The site on this bacterial phage integrase N-terminal SAM-like domain-containing protein posed a mixed chemical problem. Exposed aliphatic and aromatic side chains lay on a largely helical surface, closely surrounded by carboxylates and a few basic groups. A binder had to cover the greasy patch without burying those charges unpaired.

Target sequence: MRETKTKDLDNVFFWETAWRFLDYELLKIRKKSLNTVAAYRASLNIYIDYLENVKGIRRENICFSDLGKENLKEYLMWMTEDKKWSPKTCNLRMTAIRSLLSYASEECIDITPLSVSSKTGPMSRFSAN

Starting nanobody (VHH): QVQLVESGGGLVQAGGSLRLSCTASGYTLSGNYLAWYRQAPGKERELVAAIGPVGFTGYADSVKGRFTISRDNTKNTVSLQMDSLKPEDTAVYYCNAVDYYRRSRRELDFWGQGTQVTVSS

Predicted complex (target, then binder):
């Protein structure tokens, strides 16, 4: 079944929003250090690499729906079972994704369901701060 | 009262170039994601190129390297430079504007009427 609607436009929206989050919102608005921004970027890039290398979702096709509850659940299992990362590391990785979704939901109401689902259910055990 | 008007279509020989332009009236495009779609007879409408408010771009694989999307917020326009045109590029080309930063994307998803591009072999 072929999805031909706004797929590629949603891809441009995803990348521009991720850039605005990292290089504008965190850096210019929230005044985070360059090291903090780099840490967020690294964690997001790990998820993007996971989507490409494990889920077969190319960077040209990534959109916010790929940060949905089912993909994040599988990512969490992959981080804990395949990569065997510590709970602390897994929480760090998930925090970056949730922060991007929270930012996007403030900018675009269509993202709000994704942001909420990233904070509930199995994912909530890693949301402590 | 929002109107997107495409121009620059026409007939061109294979290997030639055209520049499509789309201008909005009754609406300011500067915060919008802008796109060009095309639809050939008997085919589904497909995305050709897109550009965000900051300037990030995306292209269909079939046009990458040949087409260039650009925007001019001072003229409230989006353009598509189409080089090395092929008969397969023959289609009606539509301008599209989407405001992802409003409550309802559907209410701010605007389309032009389309402009015909015909590439002869």
């Amino acid at each position: 079944m072929r999805e031909t609607k706004t797929k590629d436009l949603d891809n441009v929206f995803f990348w521009e929003t991720a850039w605005r989050f990292l290089d504008y919102e965190l850096l210019k608005i929230r005044k985070k250090s360059l090291n903090t921004v780099a840490a967020y970027r690294a964690s997001l890039n790990i998820y993007i690499d996971y989507l490409e290398n494990v889920k077969g979702i190319r960077r040209e096709n990534i959109c916010f729906s790929d940060l949905g509850k089912e993909n994040l659940k599988e990512y969490l299992m992959w981080m804990t079972e395949d990569k065997k990362w510590s709970p602390k590391t897994c929480n760090l990785r998930m925090t970056a994704i949730r922060s991007l979704l929270s930012y996007a939901s403030e900018e675009c109401i269509d993202i709000t369901p994704l942001s909420v689902s990233s904070k509930t259910g199995p994912m909530s055990r890693f949301s402590a701060n | 009262q929002v109107q997107l008007v495409e121009s620059g279509g026409g007939l061109v020989q294979a290997g030639g170039s055209l520049r499509l332009s789309c201008t909005a009236s009754g609406y300011t495009l500067s915060g919008n994601y802008l796109a060009w779609y095309r639809q050939a007879p008997g085919k589904e409408r497909e995305l050709v190129a897109a550009i965000g408010p900051v300037g990030f771009t995306g292209y269909a694989d079939s046009v990458k390297g040949r087409f260039t999307i650009s925007r001019d917020n001072t003229k409230n326009t989006v353009s598509l430079q189409m080089d090395s045109l092929k008969p397969e590029d023959t289609a009606v080309y539509y301008c599209n504007a989407v405001d992802y930063y409003r409550r309802s994307r559907r209410e701010l998803d605007f389309w032009g009427q389309g402009t015909q591009v015909t590439v002869s072999s």

Residues are numbered sequentially along each chain, not by an antibody scheme. Every structure and binding effect here came from computation, and none was measured.

At the start, binder Y33 in CDR1 lay against target V12, F13 and E16, while the CDR2 backbone from V54 to F56 hydrogen-bonded to that same glutamate. Binder A50, V98 and Y100 gathered around target L9. Each variant was compared with the baseline, the best design up to that point.

The first mutation was Y101R in CDR3, where the tyrosine had rested on target F13 and E107 and hydrogen-bonded to R20. Predicted binding improved, and this became the baseline. The arginine formed a salt bridge with target E107, and in the framework L47 reached target K7 and K64 paired with target E60. A cation probably suited the neighbouring glutamate better than a ring did.

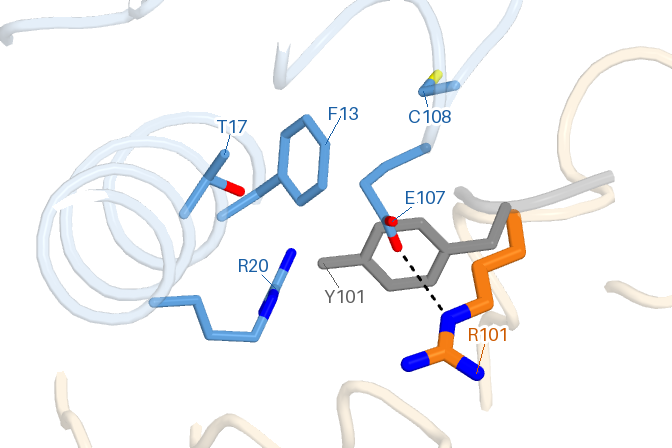
Y101R beside target F13, R20 and E107, with the old side chain gray, the new one orange and target residues blue. Here and below, any dashes link polar atoms that lie close in one sampled model; the discussion ignores those that don't recur across predictions.

I51L and F56L in CDR2 were combined with Y100W in CDR3. I51 had only grazed target V12, whereas F56 had covered W15, E16 and W19, and Y100 had touched L9 and F13 and hydrogen-bonded to D10. The variant was predicted to bind far worse and was dropped. It could not be placed reliably on the target. Disturbing the aromatic contacts was a plausible cause, but no single mutation could be blamed.

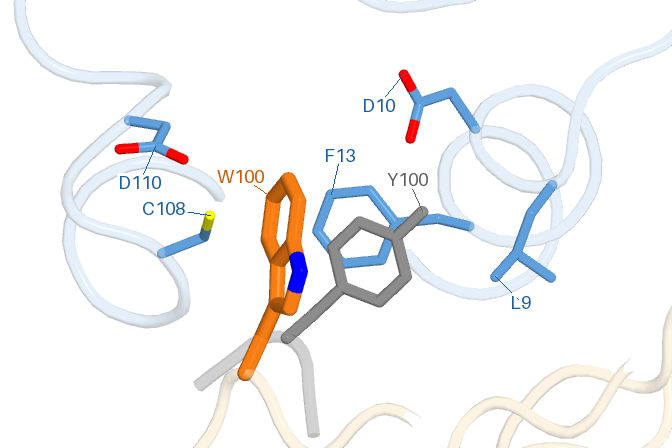
Y100W overlaid on the earlier pose, near target L9, D10, F13 and C108.

Next came G58N in CDR2 with E107R and D109N in CDR3. The glycine had brushed target V12, and neither acidic binder residue had held a lasting contact. The modelled interaction got stronger, and all three mutations were kept. Binder N58 hydrogen-bonded to target N11 and the backbone of E60, binder R107 formed salt bridges with target D10 and D110, and N109 stayed unengaged. Binder D61 also paired with target K7, while R101 lost its bridge to target E107. Both the new polar contacts and the removal of negative charge near an acidic surface may have helped.

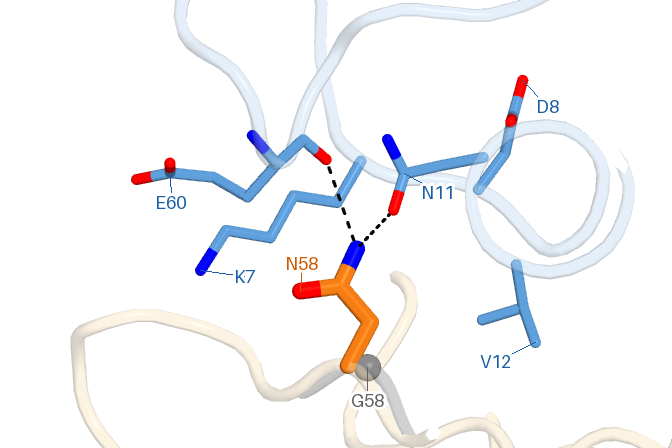
G58N among target K7, D8, N11, V12 and E60.

Y33D and L34R in CDR1 were tried with R102S in CDR3. In this baseline Y33 covered target L9, V12, F13 and E16 and hydrogen-bonded to E16 and R20. L34 skimmed target L9, and R102 shared a main-chain hydrogen bond with target E107. Predicted affinity was much lower, with no dependable model of the complex. Putting a carboxylate on the hydrophobic patch was a likely liability, though the other mutations could have contributed.

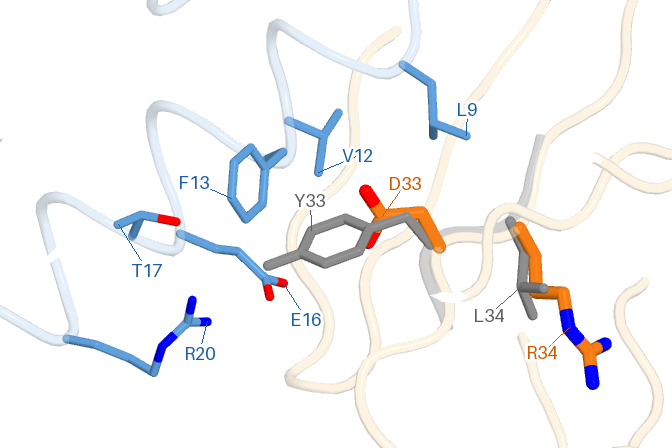
Y33D and L34R superimposed on the earlier pose, with target L9, V12, F13, E16 and R20.

A35E changed a CDR1 alanine whose methyl group sat against target L9. Predicted binding was sharply reduced, and no convincing binding mode emerged. There was presumably too little room or water beside that leucine for a glutamate, and target D8 and D10 could have repelled it.

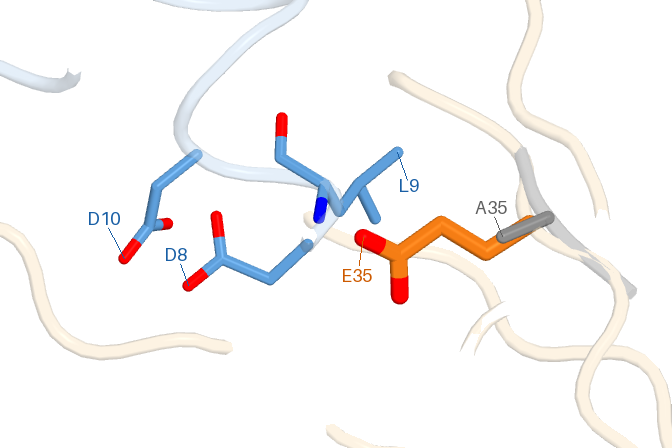
A35E placed on the earlier pose, next to target D8, L9 and D10.

R107K exchanged one cation for another where the binder's arginine bridged target D10 and D110. Predicted binding was essentially unchanged, and the baseline kept arginine. Lysine paired with D10 alone, suggesting that a positive charge mattered more here than reaching both aspartates.

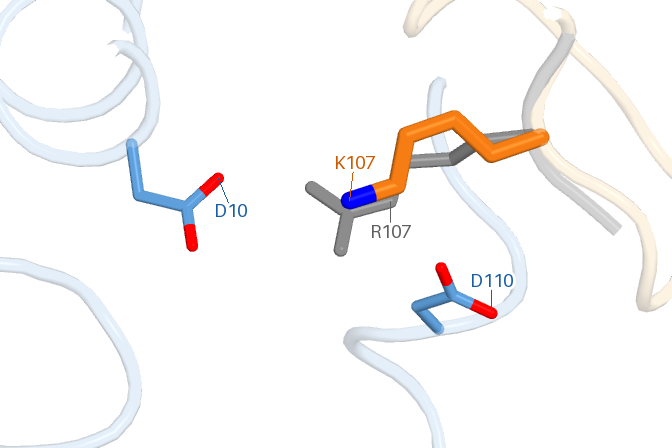
Binder R107K with target D10 and D110.

Y33R replaced the ring that spanned target L9, V12 and F13 and hydrogen-bonded to E16 and R20. This was predicted to weaken binding greatly. The arginine paired with target D10 instead, and although binder P53 gained contact with target E16, A35 came off target L9 and L47 left K7 and D8. A salt bridge apparently could not pay for uncovering the hydrophobic patch.

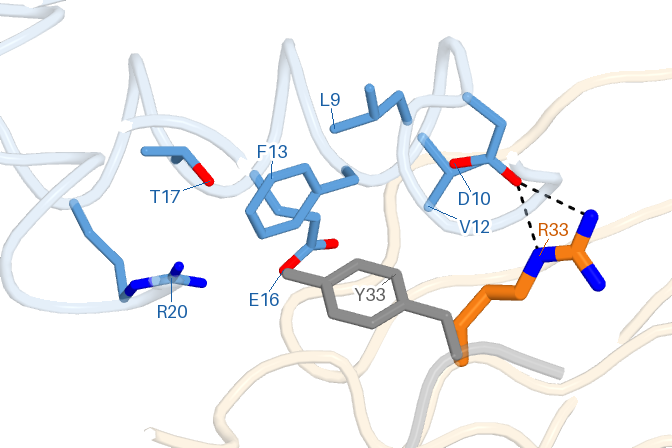
Y33R amid target L9, D10, V12, F13, E16 and R20.

S104G removed a CDR3 side chain that made only glancing contact with target I109. Predicted affinity was higher, and the glycine was carried forward. Its own contact stayed marginal, but framework Y37 gained a hydrogen bond to the backbone of target L9, and binder R101 settled against target R20 despite their like charges. The local contacts did not explain the gain; glycine may have let the loop adopt a more comfortable conformation.

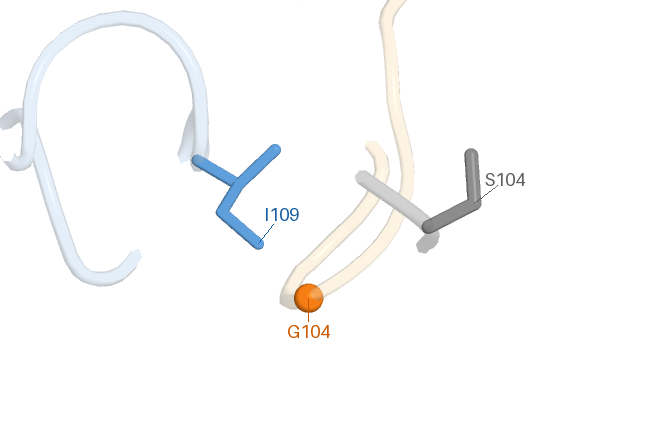
S104G near target I109, with the old binder overlaid on the new pose.

Y33E put a glutamate in place of the tyrosine lying across target L9, V12, F13 and E16. The modelled interaction got far weaker, and the binder found no well-defined placement. Repulsion from target E16 was possible, but since arginine had also fared badly here, loss of the aromatic ring and its hydroxyl was the simpler explanation.

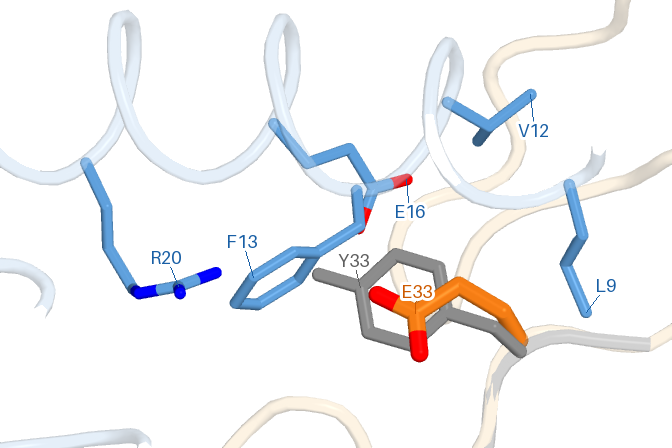
Y33E superimposed on the earlier pose, with target L9, V12, F13, E16 and R20.

G104V introduced a branched side chain at the glycine that just reached target I109. The variant was predicted to bind worse. Valine made the same faint contact, but the Y37 bond to target L9 and the R101 contact with target R20 disappeared. With glycine ahead of both serine and valine, backbone freedom seemed to be what counted.

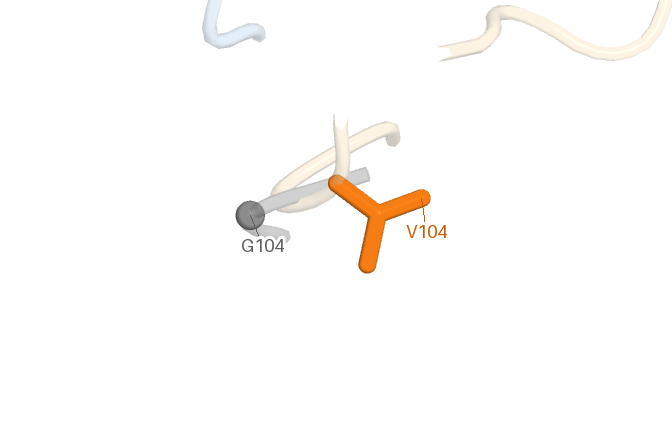
G104V, with the old binder overlaid on the new pose.

R107I put a hydrocarbon side chain where the binder had paired with target D10 and D110. Predicted binding was reduced. Isoleucine leaned on target C108 and D110, but the salt bridges were gone, as were the Y100 hydrogen bond to the target D10 backbone and the R101 contact with target R20. Given that lysine had been tolerated, the missing charge was the likely cause.

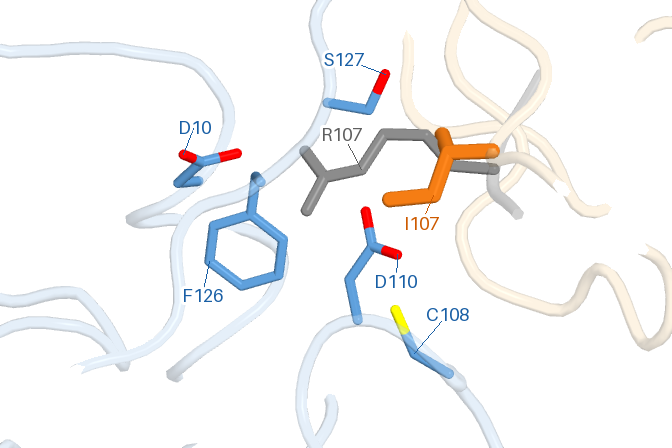
Binder R107I near target D10, C108 and D110.

R103Y altered a CDR3 residue whose main chain hydrogen-bonded to that of target E107. Predicted affinity was lower. The tyrosine found no persistent partner, binder Y33 lost its bond to target R20, and R101 lost both its packing on R20 and its salt bridge to target E107, which had re-formed in this baseline. The arginine side chain may have helped position the loop, even though the direct contact was through the backbone.

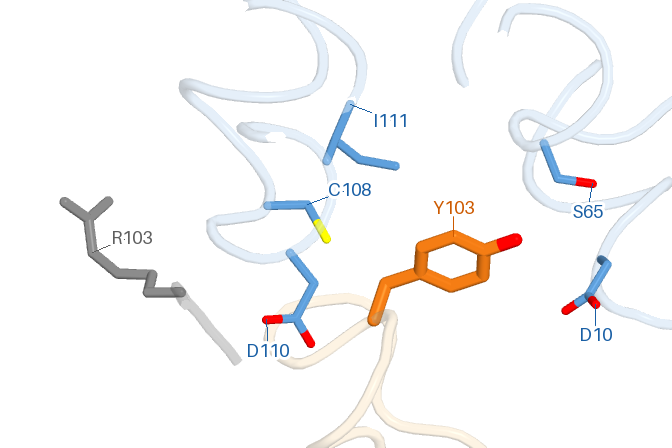
Binder R103Y with target D10, C108, D110 and I111, the old binder overlaid on the new pose.

R101Y, G104S and R107I were then made together, the first two restoring starting residues. R101 had lain against target R20 and paired with target E107, G104 had grazed I109, and binder R107 had bridged D10 and D110. The combination was predicted to weaken binding severely. Y101 touched target F13, R20 and E107 and hydrogen-bonded to R20, S104 stayed peripheral, and I107 rested on target D110. Binder R102 and R103 lost their backbone bonds to target E107, and R106 lost its salt bridge to target D110. Less positive charge and less flexibility probably combined to loosen the loop.

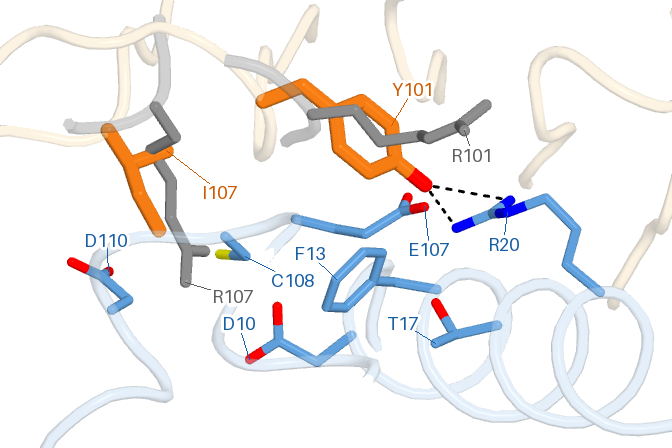
Binder R101Y and R107I with target D10, F13, R20, E107 and D110.

R103H placed an imidazole on the residue whose backbone met target E107. The modelled interaction got weaker. Histidine held no stable contact, and the links from binder Y37 to target L9 and from R101 to target R20 were lost. Both rings tried here had given up the backbone bond, which hinted that arginine's charge or flexibility kept this segment near the acidic surface.

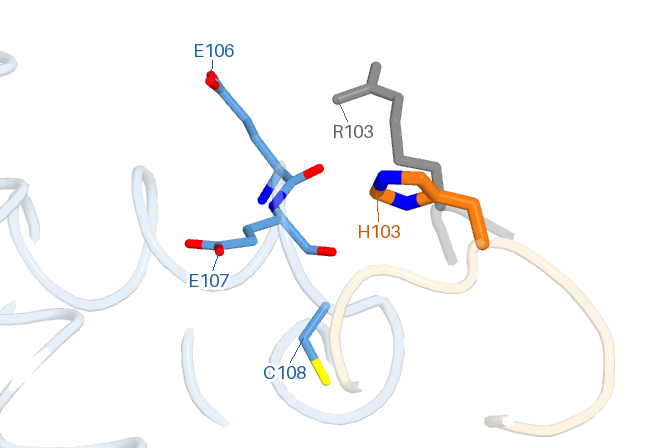
R103H beside target E106, E107 and C108, with the old binder overlaid on the new pose.

A50P changed the CDR2 alanine that sat against target L9. Predicted binding was greatly reduced. Proline contacted target V12 instead, and over in CDR3, R106 lost its salt bridge to target D110. Proline lacks an amide hydrogen and restricts the backbone, so it may have distorted the strand supporting this face of the binder.

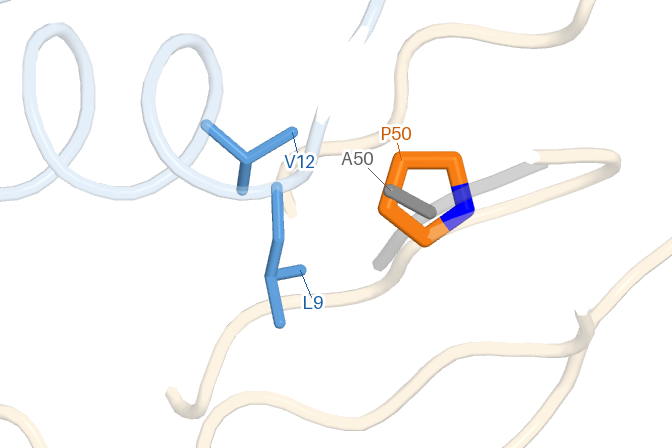
A50P with target L9 and V12.

R105S shortened a CDR3 arginine that had only skimmed target I109. This variant was predicted to bind worse. Serine made no lasting contact, and binder Y33, Y37 and L47 lost interactions with target R20, L9 and K7, respectively. So slight an original contact could hardly account for that; longer-range electrostatics or loop shape might have been involved.

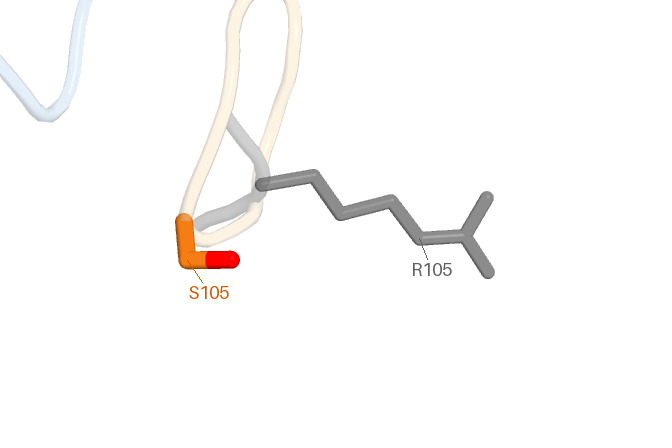
R105S, with the old binder superimposed on the new pose.

G52L added bulk to CDR2, where the glycine had lightly touched target V12 and E16. Predicted affinity was lower. Leucine packed against both residues, and binder Y100 gained a hydrogen bond to the backbone of target L9. However, the V54 backbone released target E16, A50 left target L9, and Y33 lost its bond to target R20. The leucine seemed to act as a wedge, making its own contacts at its neighbours' expense.

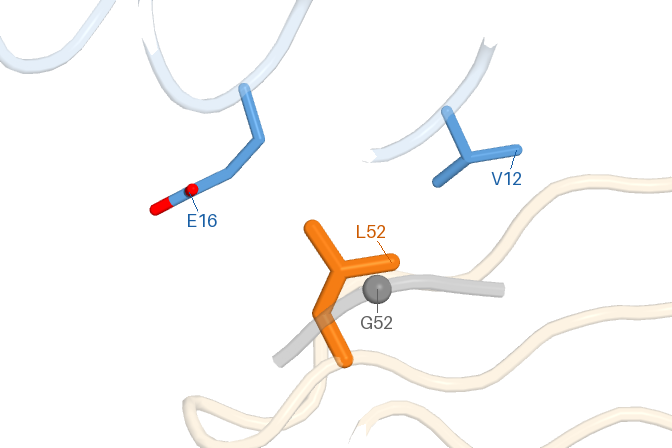
G52L with target V12 and E16.

Y100N substituted a small amide for the CDR3 tyrosine that lay on target D10, F13 and C108 and hydrogen-bonded to both the side chain and backbone of D10. The modelled interaction became much weaker. Asparagine retained only the F13 contact, and binder Y33, Y37 and R106 lost polar links to target E16, L9 and D110, respectively. It was probably too short to cover the hydrophobic surface and reach the aspartate as well.

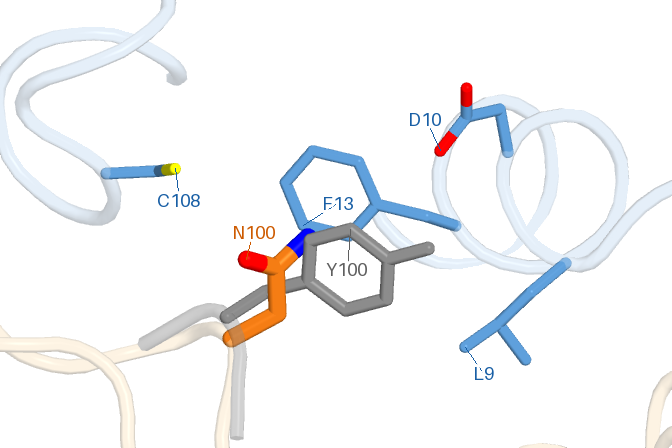
Y100N among target L9, D10, F13 and C108.

The best design overall was the baseline established by S104G, carrying G58N, Y101R, S104G, E107R and D109N. It was predicted to bind far better than the starting nanobody, with a confidently modelled interface.

Final sequence: QVQLVESGGGLVQAGGSLRLSCTASGYTLSGNYLAWYRQAPGKERELVAAIGPVGFTNYADSVKGRFTISRDNTKNTVSLQMDSLKPEDTAVYYCNAVDYRRRGRRRLNFWGQGTQVTVSS

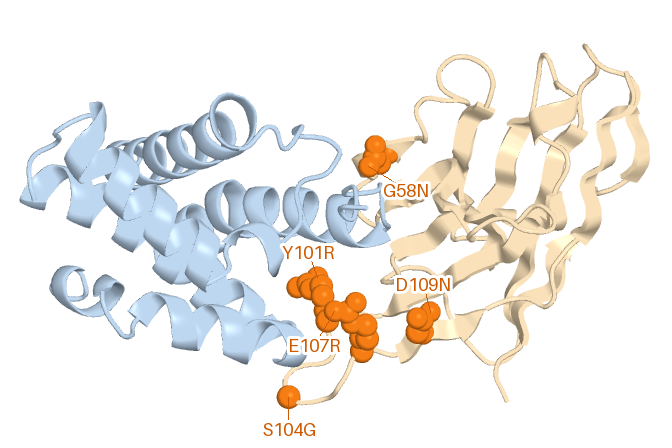
The whole final complex, with the target pale blue, the binder pale orange and side chains that differ from the start as orange spheres.

The predictions favored a binder with an aromatic centre and a cationic edge. At the centre, binder Y33 and Y100 covered the patch around target L9, V12 and F13 while hydrogen-bonding to the adjoining E16, R20 and D10, a double role well suited to tyrosine. Small residues at binder positions 35, 50 and 52 appeared to allow a close approach, with the CDR2 backbone holding target E16 and F56 lying over target W15 and W19. Binder N58 added hydrogen bonds at the rim, although neither it nor F56 was tested alone.

In CDR3, the models preferred arginine at 101, 103 and 105, glycine at 104, and either arginine or lysine at binder position 107, facing target D10. They disfavored charged residues at 33 or 35, a short polar side chain at 100, proline at 50, bulk at 52 or 104, and the removal of positive charge from the loop that ran along the target's carboxylates.